The target is a DUF86 domain-containing protein from Thiotrichales; the sequence shown may be one domain of it.

Target sequence: MNIPQAKLLRLQFLARIVQKEIRYLGLTDQRLFPVPFTRQQVERLDEEIELSERVDAFVSRFGRLQDTVGDKLLPQYLNALGETTGPAIDNLNRAEKIGLIHSAEIWLALRDMRNQMVHEYMEDLDKRVNALNKAHEYVDTLSNDAGKILSDMASRGWVELELER

Starting binder sequence: QELSIDEEFEILIEWAESLEKYFAKRSKSGGSDSEEFAEFMEEIIEYLQESREDWQEDGVDEEDIRELFEYMKELLEREEEEN

Backbone model:
């Protein structure tokens, strides 16, 4: 339990941010996907300003949660636990091994999928539709894994989690 | 008069940048804690810059952003006083 104050404060900051990112992703996800996206809806995004902005927010928030957890929170937490940290794949594999996330393979696949959701990177509308609907299917997995890391940190007394909804 | 959300972001970013430079300079004098604080400030700067770009996105409550500003002010004041 002897971690430097700077490292503890950094974990507390990251935990606060991850909690907010989980909340905002969930709000956008619920507003965007009452039903799965169709190809016709994606074709019309250039004309549907409000829907297009909501899709952009979903893609951005999905990616932000992945980046904050995968590139910042998880490496900082593993380091605080005395684990060796390295490239993202090694950190994800270690997190899976110690039970902090469901599957490193899923996390890597979701990172690759993020680019498929952006119109500028996809010419195939069917692939973009599939990526958006797939990302939606994994929102709970991503959010629950992030929450599990936060709960593990809280169980050590390193952070206090907000109880409000 | 109350500052705009964008003005608050700008003030906080400039403040964090100033602290980052301070800690980075002190870390060259052999302070390992100063290096970690400098890295922490870089992370805060990145977060604030990203939030500044998208705080108006779907479902963001202005009250939540103002609460973030108060948290950041307290955090930066604490680091400045301790160092």
């Amino acid at each position: 339990m002897n971690i430097p104050q700077a490292k503890l404060l950094r974990l507390q900051f990251l935990a606060r941010i991850v909690q907010k990112e989980i909340r905002y992703l969930g709000l956008t996800d619920q507003r965007l996907f009452p039903v799965p996206f169709t190809r016709q809806q994606v074709e019309r995004l250039d004309e549907e300003i409000e829907l297009s902005e909501r899709v952009d927010a979903f893609v951005s928030r999905f990616g932000r949660l992945q980046d904050t957890v995968g590139d910042k929170l998880l490496p900082q937490y593993l380091n605080a636990l005395g684990e060796t940290t390295g490239p993202a794949i090694d950190n994800l594999n270690r997190a899976e091994k110690i039970g902090l996330i469901h599957s490193a393979e899923i996390w890597l696949a979701l990172r690759d999928m993020r680019n498929q959701m952006v119109h500028e990177y996809m010419e195939d509308l069917d692939k973009r539709v599939n990526a958006l609907n797939k990302a939606h299917e994994y929102v709970d997995t991503l959010s629950n894994d992030a929450g599990k890391i936060l709960s593990d940190m809280a169980s050590r007394g390193w952070v206090e989690l907000e109880l409000e909804r | 008069q109350e500052l705009s959300i964008d003005e608050e972001f700008e003030i906080l970013i400039e403040w964090a940048e100033s602290l980052e430079k301070y800690f980075a300079k002190r870390s060259k004098s052999g302070g390992s804690d100063s290096e970690e604080f400098a890295e922490f400030m870089e992370e805060i700067i990145e977060y604030l810059q990203e939030s500044r770009e998208d705080w108006q996105e779907d479902g963001v409550d202005e009250e939540d952003i103002r609460e973030l500003f108060e948290y950041m002010k307290e955090l930066l004041e604490r680091e400045e006083e301790e160092n």

Every structure and every binding outcome here is computed rather than measured, so experiments could disagree with any of them.

The first candidate carries three replacements in the starting binder: Glu50 to Asp, Asp58 to Glu and Glu79 to Met. The combined change is predicted to be neutral for binding, so the incumbent stays. In the incumbent, Glu50 on the binder's second helix pairs with the target's Arg64, and Asp58, in the loop after that helix, bridges the target's Arg31 and Arg54. Neither new side chain holds a steady contact, and residue 79, on the third helix, grazes the target's Leu9 before and after. The lost contacts would suggest a cost that the prediction does not show; perhaps it matters that both acidic positions keep their negative charge.

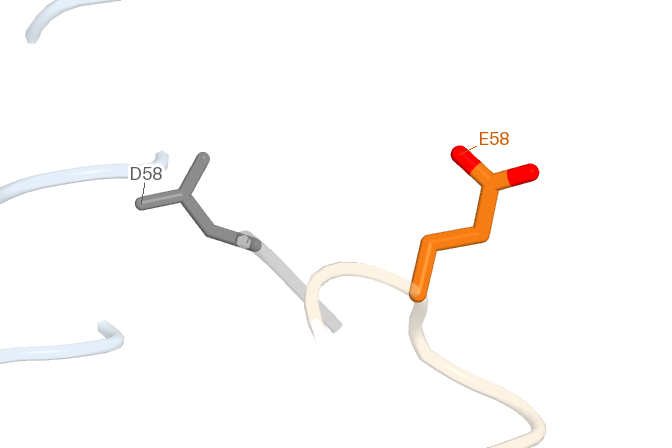
Close-up of binder Asp58 to Glu, with the old side chain gray and the new one orange; target residues are colored blue in close-ups, but none is near enough to be drawn here. Throughout, dashed lines are the polar contacts of just the one model drawn; a bond that most other predictions lack is treated as absent in the text.

Glu42 to Ala, Glu46 to Asn and Asp58 to Ser, taken together, appear to impair binding to the target severely, and the incumbent stays. Residue 42 has no steady contact with either side chain. At 46, on the second helix, Glu forms a salt bridge with the target's Lys72, while Asn only brushes it. At 58, the bridges to the target's Arg31 and Arg54 disappear, and Ser settles against the target's Arg61 with a hydrogen bond. Ser has no charge to offer those arginines, which may account for part of the loss, though the three replacements are not separated.

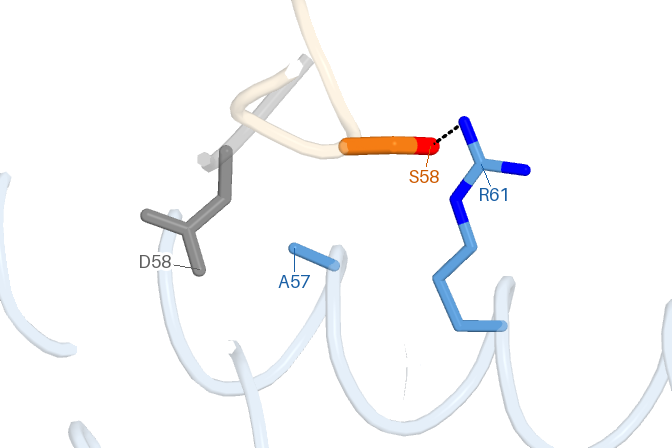
Close-up of binder Asp58 to Ser, with target residues Ala57 and Arg61.

Probably, Phe40 to Leu with Glu53 to Arg leaves the binder holding the target less tightly, and the incumbent stays. Phe40 sits on the second helix against the target's Leu9, Arg10 and Phe13. Leu touches the same three residues, so the contact list alone does not explain the drop. Leu is smaller and has no aromatic ring, and probably fills the space less well. Residue 53 makes no steady contact in either form. Elsewhere, the binder's Asp58 loses its bridge to the target's Arg54.

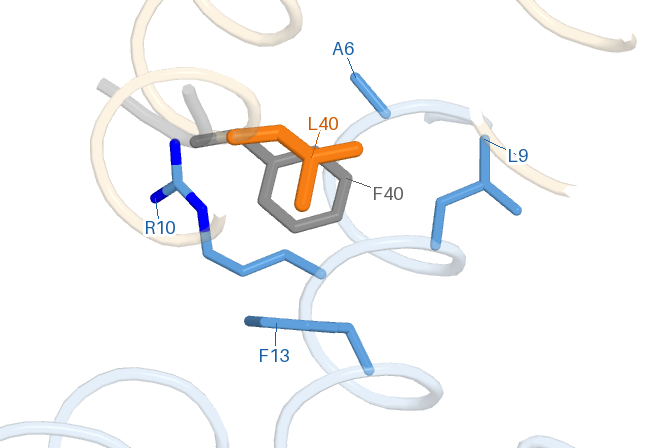
Close-up of binder Phe40 to Leu, with target residues Ala6, Leu9, Arg10 and Phe13.

The next candidate pairs Glu36 to Arg with Phe37 to Leu, near the start of the second helix. Its predicted grip on the target loosens greatly, and neither replacement is kept. Glu36 lies against the target's Ala6 and Lys7 and forms a salt bridge with that lysine; Arg merely grazes Ala6. Phe37 also rests on Ala6, whereas Leu finds no steady contact. Putting a positive charge where an acid met Lys7 is a plausible cause, but the part played by residue 37 cannot be separated. New contacts from the binder's Glu50 and Asp54 to the target's Arg64 and Arg61 do not make up for it.

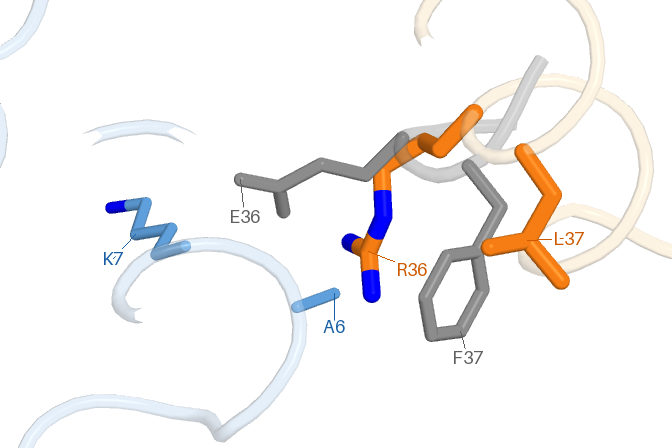
Close-up of binder Glu36 to Arg and Phe37 to Leu, with target residues Ala6 and Lys7.

As a variant of the incumbent, Glu39 to Tyr with Met72 to Val is predicted to be a weaker binder of the target, and it is set aside. Glu39, on the second helix, forms a salt bridge with the target's Arg10, which Tyr scarcely meets. Met72, on the third helix, lies against the target's Phe13, and Val makes no steady contact there. Val is the shorter side chain, which may be why that hydrophobic contact goes. The two effects are not told apart.

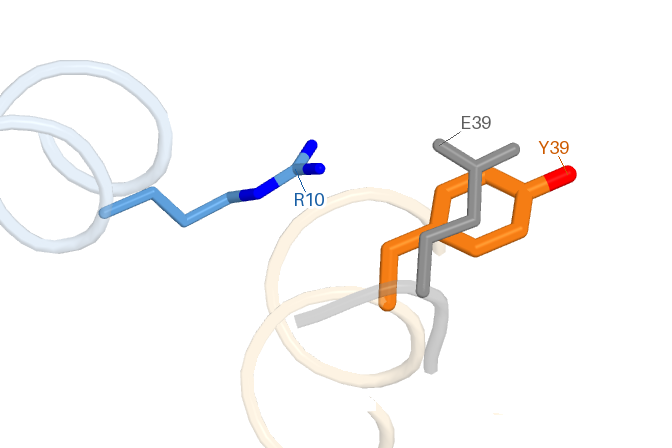
Close-up of binder Glu39 to Tyr, with target residue Arg10.

LOG variant=Glu43 to Arg, Asp58 to Tyr; outcome: binder likely far looser than the running best. The incumbent stays. Glu43, on the second helix, pairs with the target's Arg10 and rests on its Leu14, while Asp58 serves the target's Arg31 and Arg54 from the loop. For this candidate the model finds no placement it trusts, so the new contacts cannot be read. Both replacements remove a negative charge that faces target arginines, and that is the likeliest common thread.

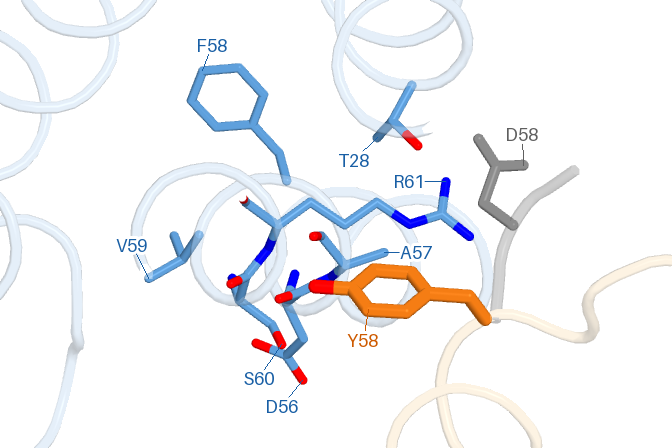
Close-up of binder Asp58 to Tyr, with the variant laid onto the earlier design's pose and target residues Thr28, Asp56, Ala57, Phe58, Val59, Ser60 and Arg61.

The Ile44 to Arg and Ser51 to Pro change, both on the second helix, is predicted to hurt binding badly, and the incumbent stays. Ile44 is a hydrophobic side chain resting on the target's Phe13; Ser51 has no steady contact. Again no dependable pose emerges. A charged Arg is a poor substitute for Ile against an aromatic ring, which may explain much of the loss, but the proline arrives at the same time and its share is unknown.

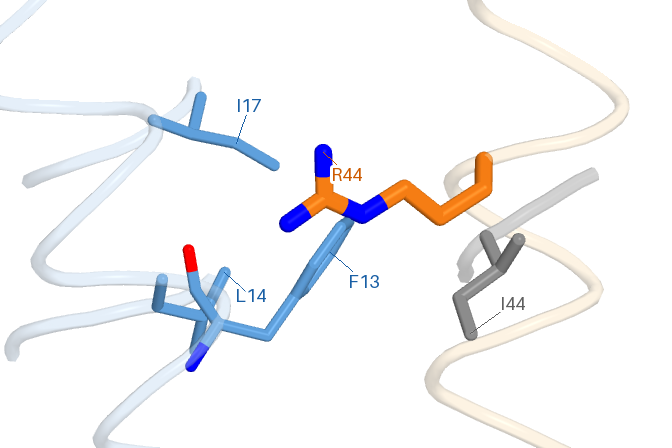
Close-up of binder Ile44 to Arg, with the variant laid onto the earlier design's pose and target residues Phe13, Leu14 and Ile17.

Phe40 to Leu, Glu50 to Ala and Asp64 to Ser together appear to impair binding to the target, so none is kept. The pose shifts. Leu40 still meets the target's Arg10 and Phe13 but not Leu9. Ala50 rests on the target's Arg64 without the former salt bridge. On the third helix, Asp64 gives up a salt bridge with the target's Arg23 and a hydrogen bond to its Tyr24, and Ser bonds to the target's Lys20 instead. New bridges from the binder's Asp54 and Glu57 to the target's Arg61 and Arg31 fall short of compensating. Losing two acids beside a basic surface is a reasonable suspect.

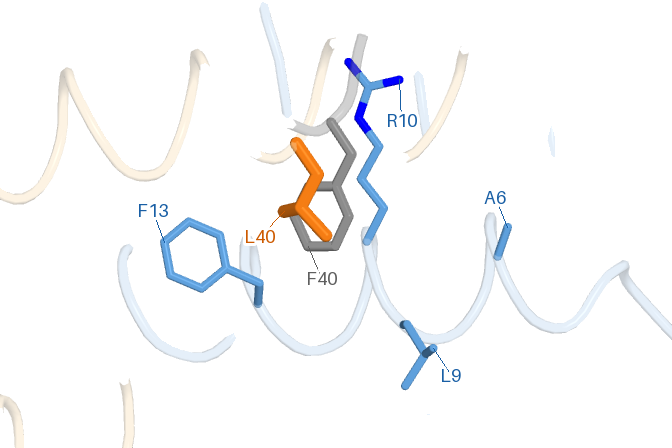
Close-up of binder Phe40 to Leu, with target residues Ala6, Leu9, Arg10 and Phe13.

Probably, Phe37 to Ile, Glu46 to Ser and Ser51 to Gln, all on the second helix, leave the binder holding the target more tightly. All three are carried forward, and this candidate becomes the incumbent. The local contacts do not explain the gain: Ile37 leaves the target's Ala6, Ser46 gives up the bridge to the target's Lys72, and residue 51 stays without steady contact. Elsewhere, the binder's Glu43 now rests on the target's Phe13 and its Asp61 bridges the target's Arg165, while Glu39 loses its bridge to Arg10. The new bridge at Asp61 may help, but no single replacement can be credited.

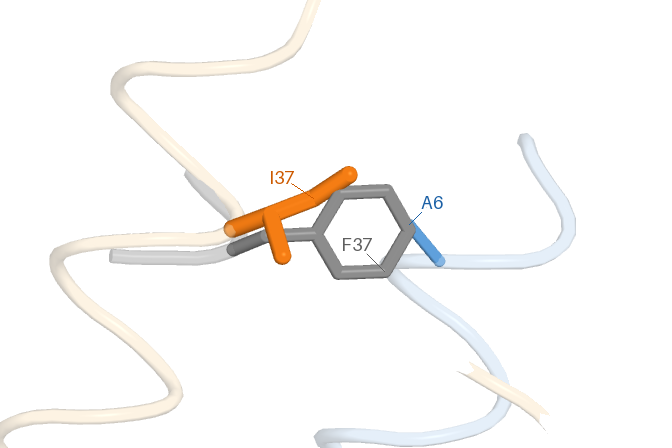
Close-up of binder Phe37 to Ile, with target residue Ala6.

Asp58 to Thr and Leu75 to Phe go into the new incumbent together. The variant's predicted grip on the target loosens greatly, and both are dropped. Asp58 bridges the target's Arg31 and Arg54, and its backbone hydrogen-bonds to Arg61; Thr makes no steady contact. Residue 75, on the third helix, rests on the target's Phe13 as either Leu or Phe. The uncharged Thr cannot replace the acid's salt bridges, a likely contributor, although the bulkier Phe75 may matter too.

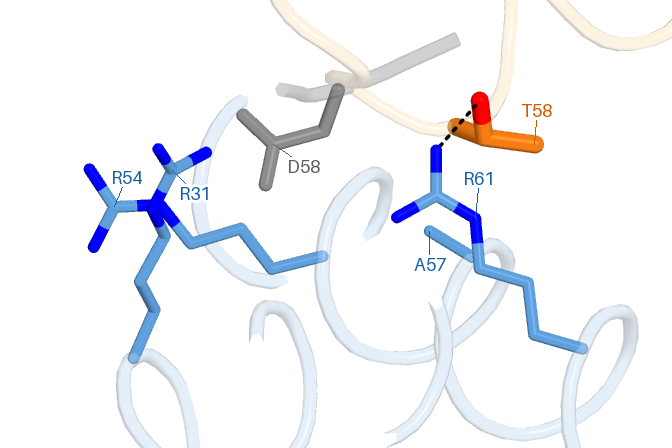
Close-up of binder Asp58 to Thr, with target residues Arg31, Arg54, Ala57 and Arg61.

As a variant of the incumbent, Glu43 to Arg with Glu50 to Lys and Glu63 to Asp is predicted to be a much weaker binder of the target, and the incumbent stays. The pose is a different one. Arg43 meets the target's Leu9 and Gln12 but comes close to Arg16, a like charge, where Glu43 had paired with Arg10. Lys50 has no steady contact in place of Glu50's bridge to the target's Arg64. Glu63, on the third helix, had only grazed the target's Arg165, and Asp63 misses it. Two charge reversals facing a basic surface probably drive the loss.

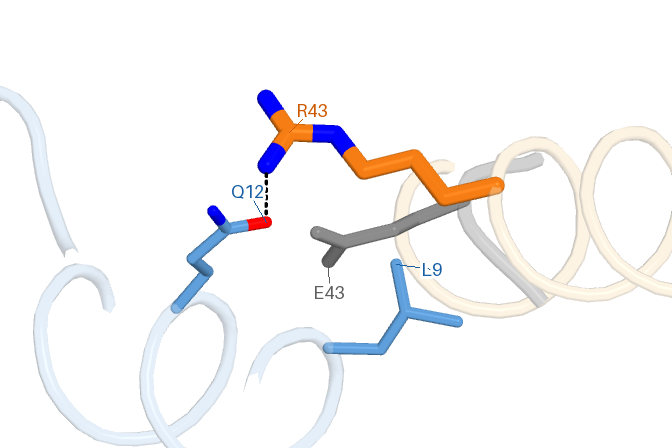
Close-up of binder Glu43 to Arg, with the old binder laid onto the new pose and target residues Leu9 and Gln12.

LOG variant=Tyr47 to His, Glu57 to Arg; outcome: binder likely tighter than the running best. Both replacements, on the second helix, are carried forward into a new incumbent. His47 stays against the target's Phe13 and Ile17, just as Tyr47 did; it is smaller but still aromatic. Glu57 had bridged the target's Arg61 and Arg64, while Arg57 sits near Arg64 with a like charge, which ought to be unfavorable. The binder's Asp54 now bridges Arg61 as well as Arg64, and the backbone of its Gly59 hydrogen-bonds to Arg61. These contacts do not settle why the pair helps.

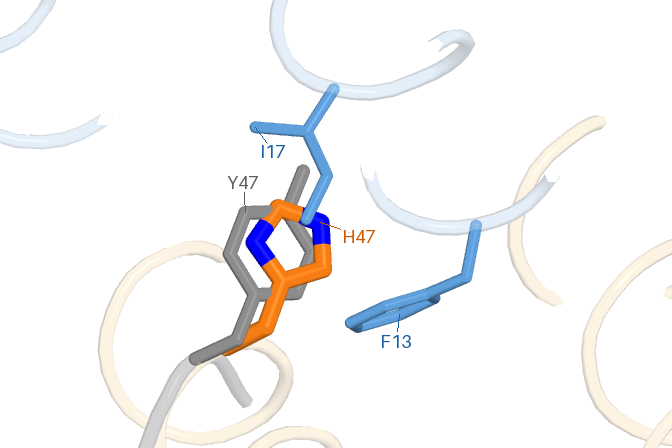
Close-up of binder Tyr47 to His, with target residues Phe13 and Ile17.

The Asp54 to Glu and Val60 to Arg change is predicted to hurt binding, and the incumbent stays. Asp54, near the end of the second helix, bridges the target's Arg61 and Arg64; Glu keeps only Arg64. In the following loop, Val60 rests on the target's Tyr24, and Arg hardly meets it. The binder's Glu39 regains a bridge to the target's Arg10, but Gly59 loses its backbone hydrogen bond to Arg61. Swapping a hydrophobic contact for a charged side chain may cost something at 60, though the longer acid at 54 may share the blame.

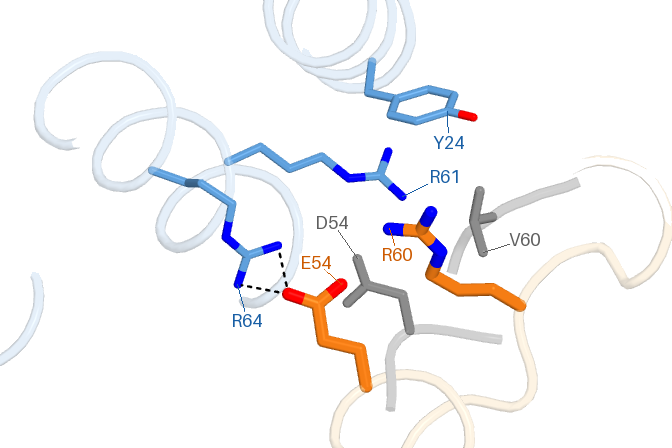
Close-up of binder Asp54 to Glu and Val60 to Arg, with target residues Tyr24, Arg61 and Arg64.

Phe40 to Glu together with Glu43 to Ile appears to impair binding to the target severely, and the incumbent stays. Phe40 touches the target's Leu9, Arg10 and Phe13, and Glu43 bridges Arg10. With both replaced, the model offers no pose worth reading. A charged side chain cannot supply the hydrophobic, aromatic surface that Phe40 gives Leu9 and Phe13, a probable part of the cost. Ile43 also lacks the charge for Arg10, so the blame stays shared.

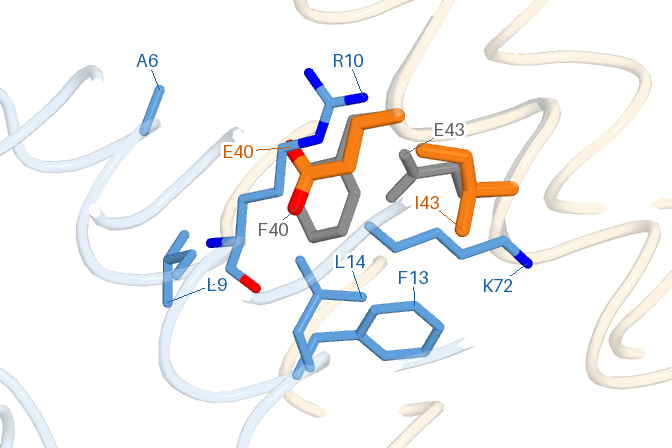
Close-up of binder Phe40 to Glu and Glu43 to Ile, with the variant laid onto the earlier design's pose and target residues Ala6, Leu9, Arg10, Phe13, Leu14 and Lys72.

Probably, Phe40 to Pro with Leu68 to Val leaves the binder holding the target far less tightly, and neither is kept. Leu68, on the third helix, rests on the target's Arg16, while Phe40 has the same three partners as before. No trustworthy pose comes back. Pro lacks the aromatic ring and bulk of Phe, which is a likely cause, but the trimmed side chain at 68 is not tested alone.

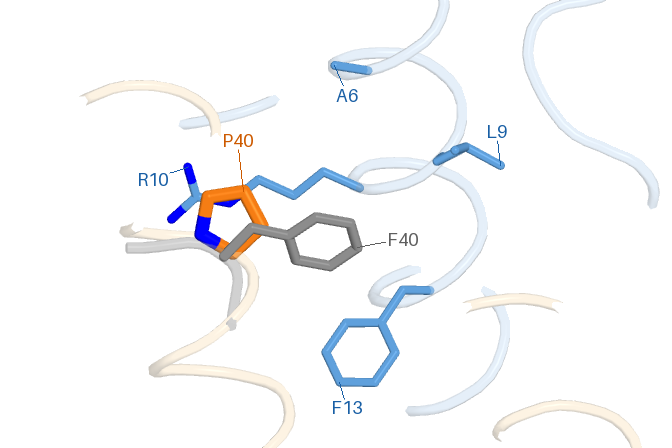
Close-up of binder Phe40 to Pro, with the variant laid onto the earlier design's pose and target residues Ala6, Leu9, Arg10 and Phe13.

Next come Asp54 to Asn and Glu67 to Ser. The variant's predicted grip on the target loosens greatly, and the incumbent stays. Asn54 holds none of the bridges that Asp54 makes to the target's Arg61 and Arg64. On the third helix, Glu67 bridges the target's Lys20 while lying near the like-charged Glu162; Ser only skims Arg16. Both replacements take a negative charge away from basic target residues, which is probably the main cost, in shares that cannot be assigned.

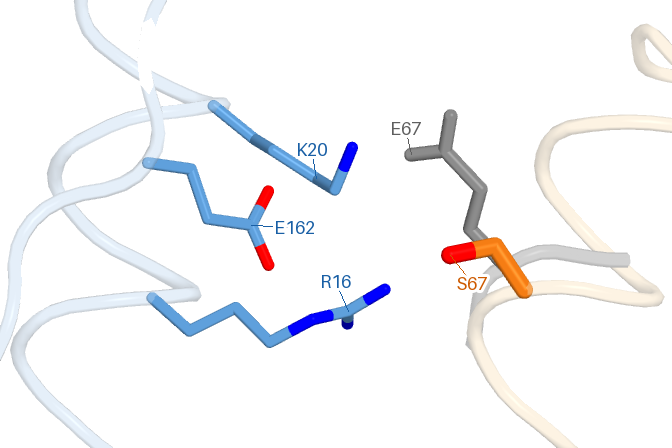
Close-up of binder Glu67 to Ser, with target residues Arg16, Lys20 and Glu162.

As a variant of the incumbent, Glu39 to Asp with Phe40 to Leu and Leu75 to Phe is predicted to be a much weaker binder of the target, and all three are dropped. Residue 39 grazes the target's Arg10 in both forms. Leu40 again reaches Leu9, Arg10 and Phe13, but without an aromatic ring, a possible reason for some of the loss. Phe75 moves from the target's Phe13 to its Leu9. On the third helix, the binder's Asp64 loses its bridge to the target's Lys20, and the Tyr71 side chain loses its hydrogen bond to the backbone of Phe13.

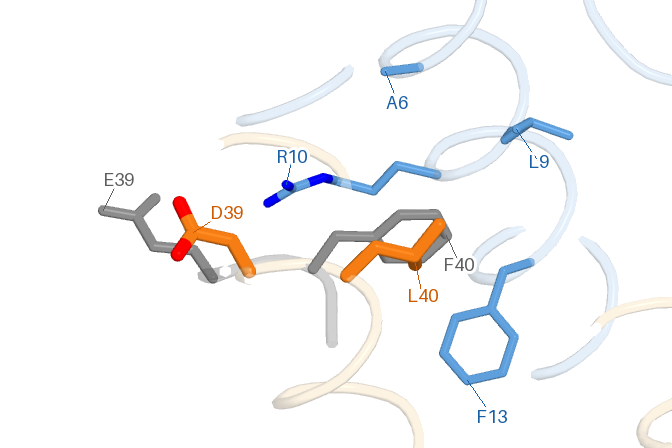
Close-up of binder Phe40 to Leu and Glu39 to Asp, with target residues Ala6, Leu9, Arg10 and Phe13.

The best design overall is therefore the candidate with Tyr47 to His and Glu57 to Arg, built on Phe37 to Ile, Glu46 to Ser and Ser51 to Gln. It is predicted to bind far better than the starting binder, with a confidently modelled interface.

Final binder sequence: QELSIDEEFEILIEWAESLEKYFAKRSKSGGSDSEEIAEFMEEIISHLQEQREDWQRDGVDEEDIRELFEYMKELLEREEEEN

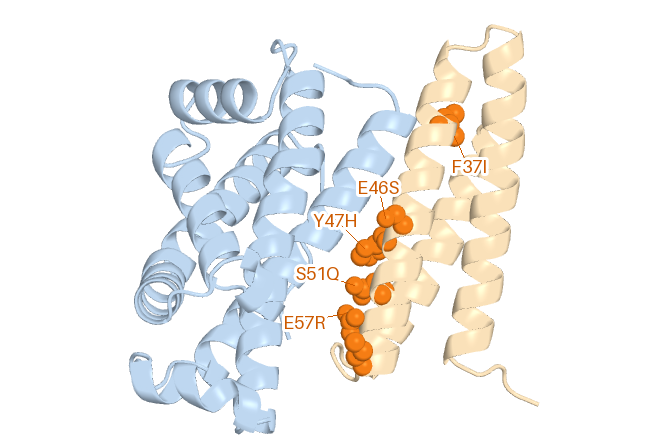
The whole final complex, with the target pale blue, the binder pale orange, and the side chains that differ from the start shown as orange spheres.

What the predictions favor is a hydrophobic center ringed by acids. In the center, the target's Leu9, Phe13 and Ile17 meet the binder's Phe40, Ile44, His47, Tyr71, Met72 and Leu75. Position 40 favors Phe: Leu, Glu and Pro all come with losses, always alongside other replacements. Position 47 accepts His as well as Tyr. Ile44 and Met72 look worth keeping hydrophobic, and Phe at 75 appears only in losing combinations.

Around that center, the target presents Arg10, Lys20, Arg23, Arg61, Arg64 and Arg165, and the binder does best with acids at 43, 50, 54, 64 and 67. Arg or Ile at 43, Ala or Lys at 50, Asn at 54, Ser at 64 and Ser at 67 all accompany losses. Asp at 50 is tolerated, while Glu at 54 comes with a loss shared with Arg at 60, where Val suits the target's Tyr24. Position 58 favors an acid: Glu is tolerated in its combination, whereas Ser, Tyr and Thr all appear in much weaker candidates.

An acid is not needed everywhere, since Ser at 46 and Arg at 57 both belong to the best design. Contact counting also has limits here, because both improvements give up visible contacts. The safer course is to keep the hydrophobic center and its acidic rim, avoid positive charge at 43 and 50, avoid proline within the second helix, and test the combined replacements one at a time.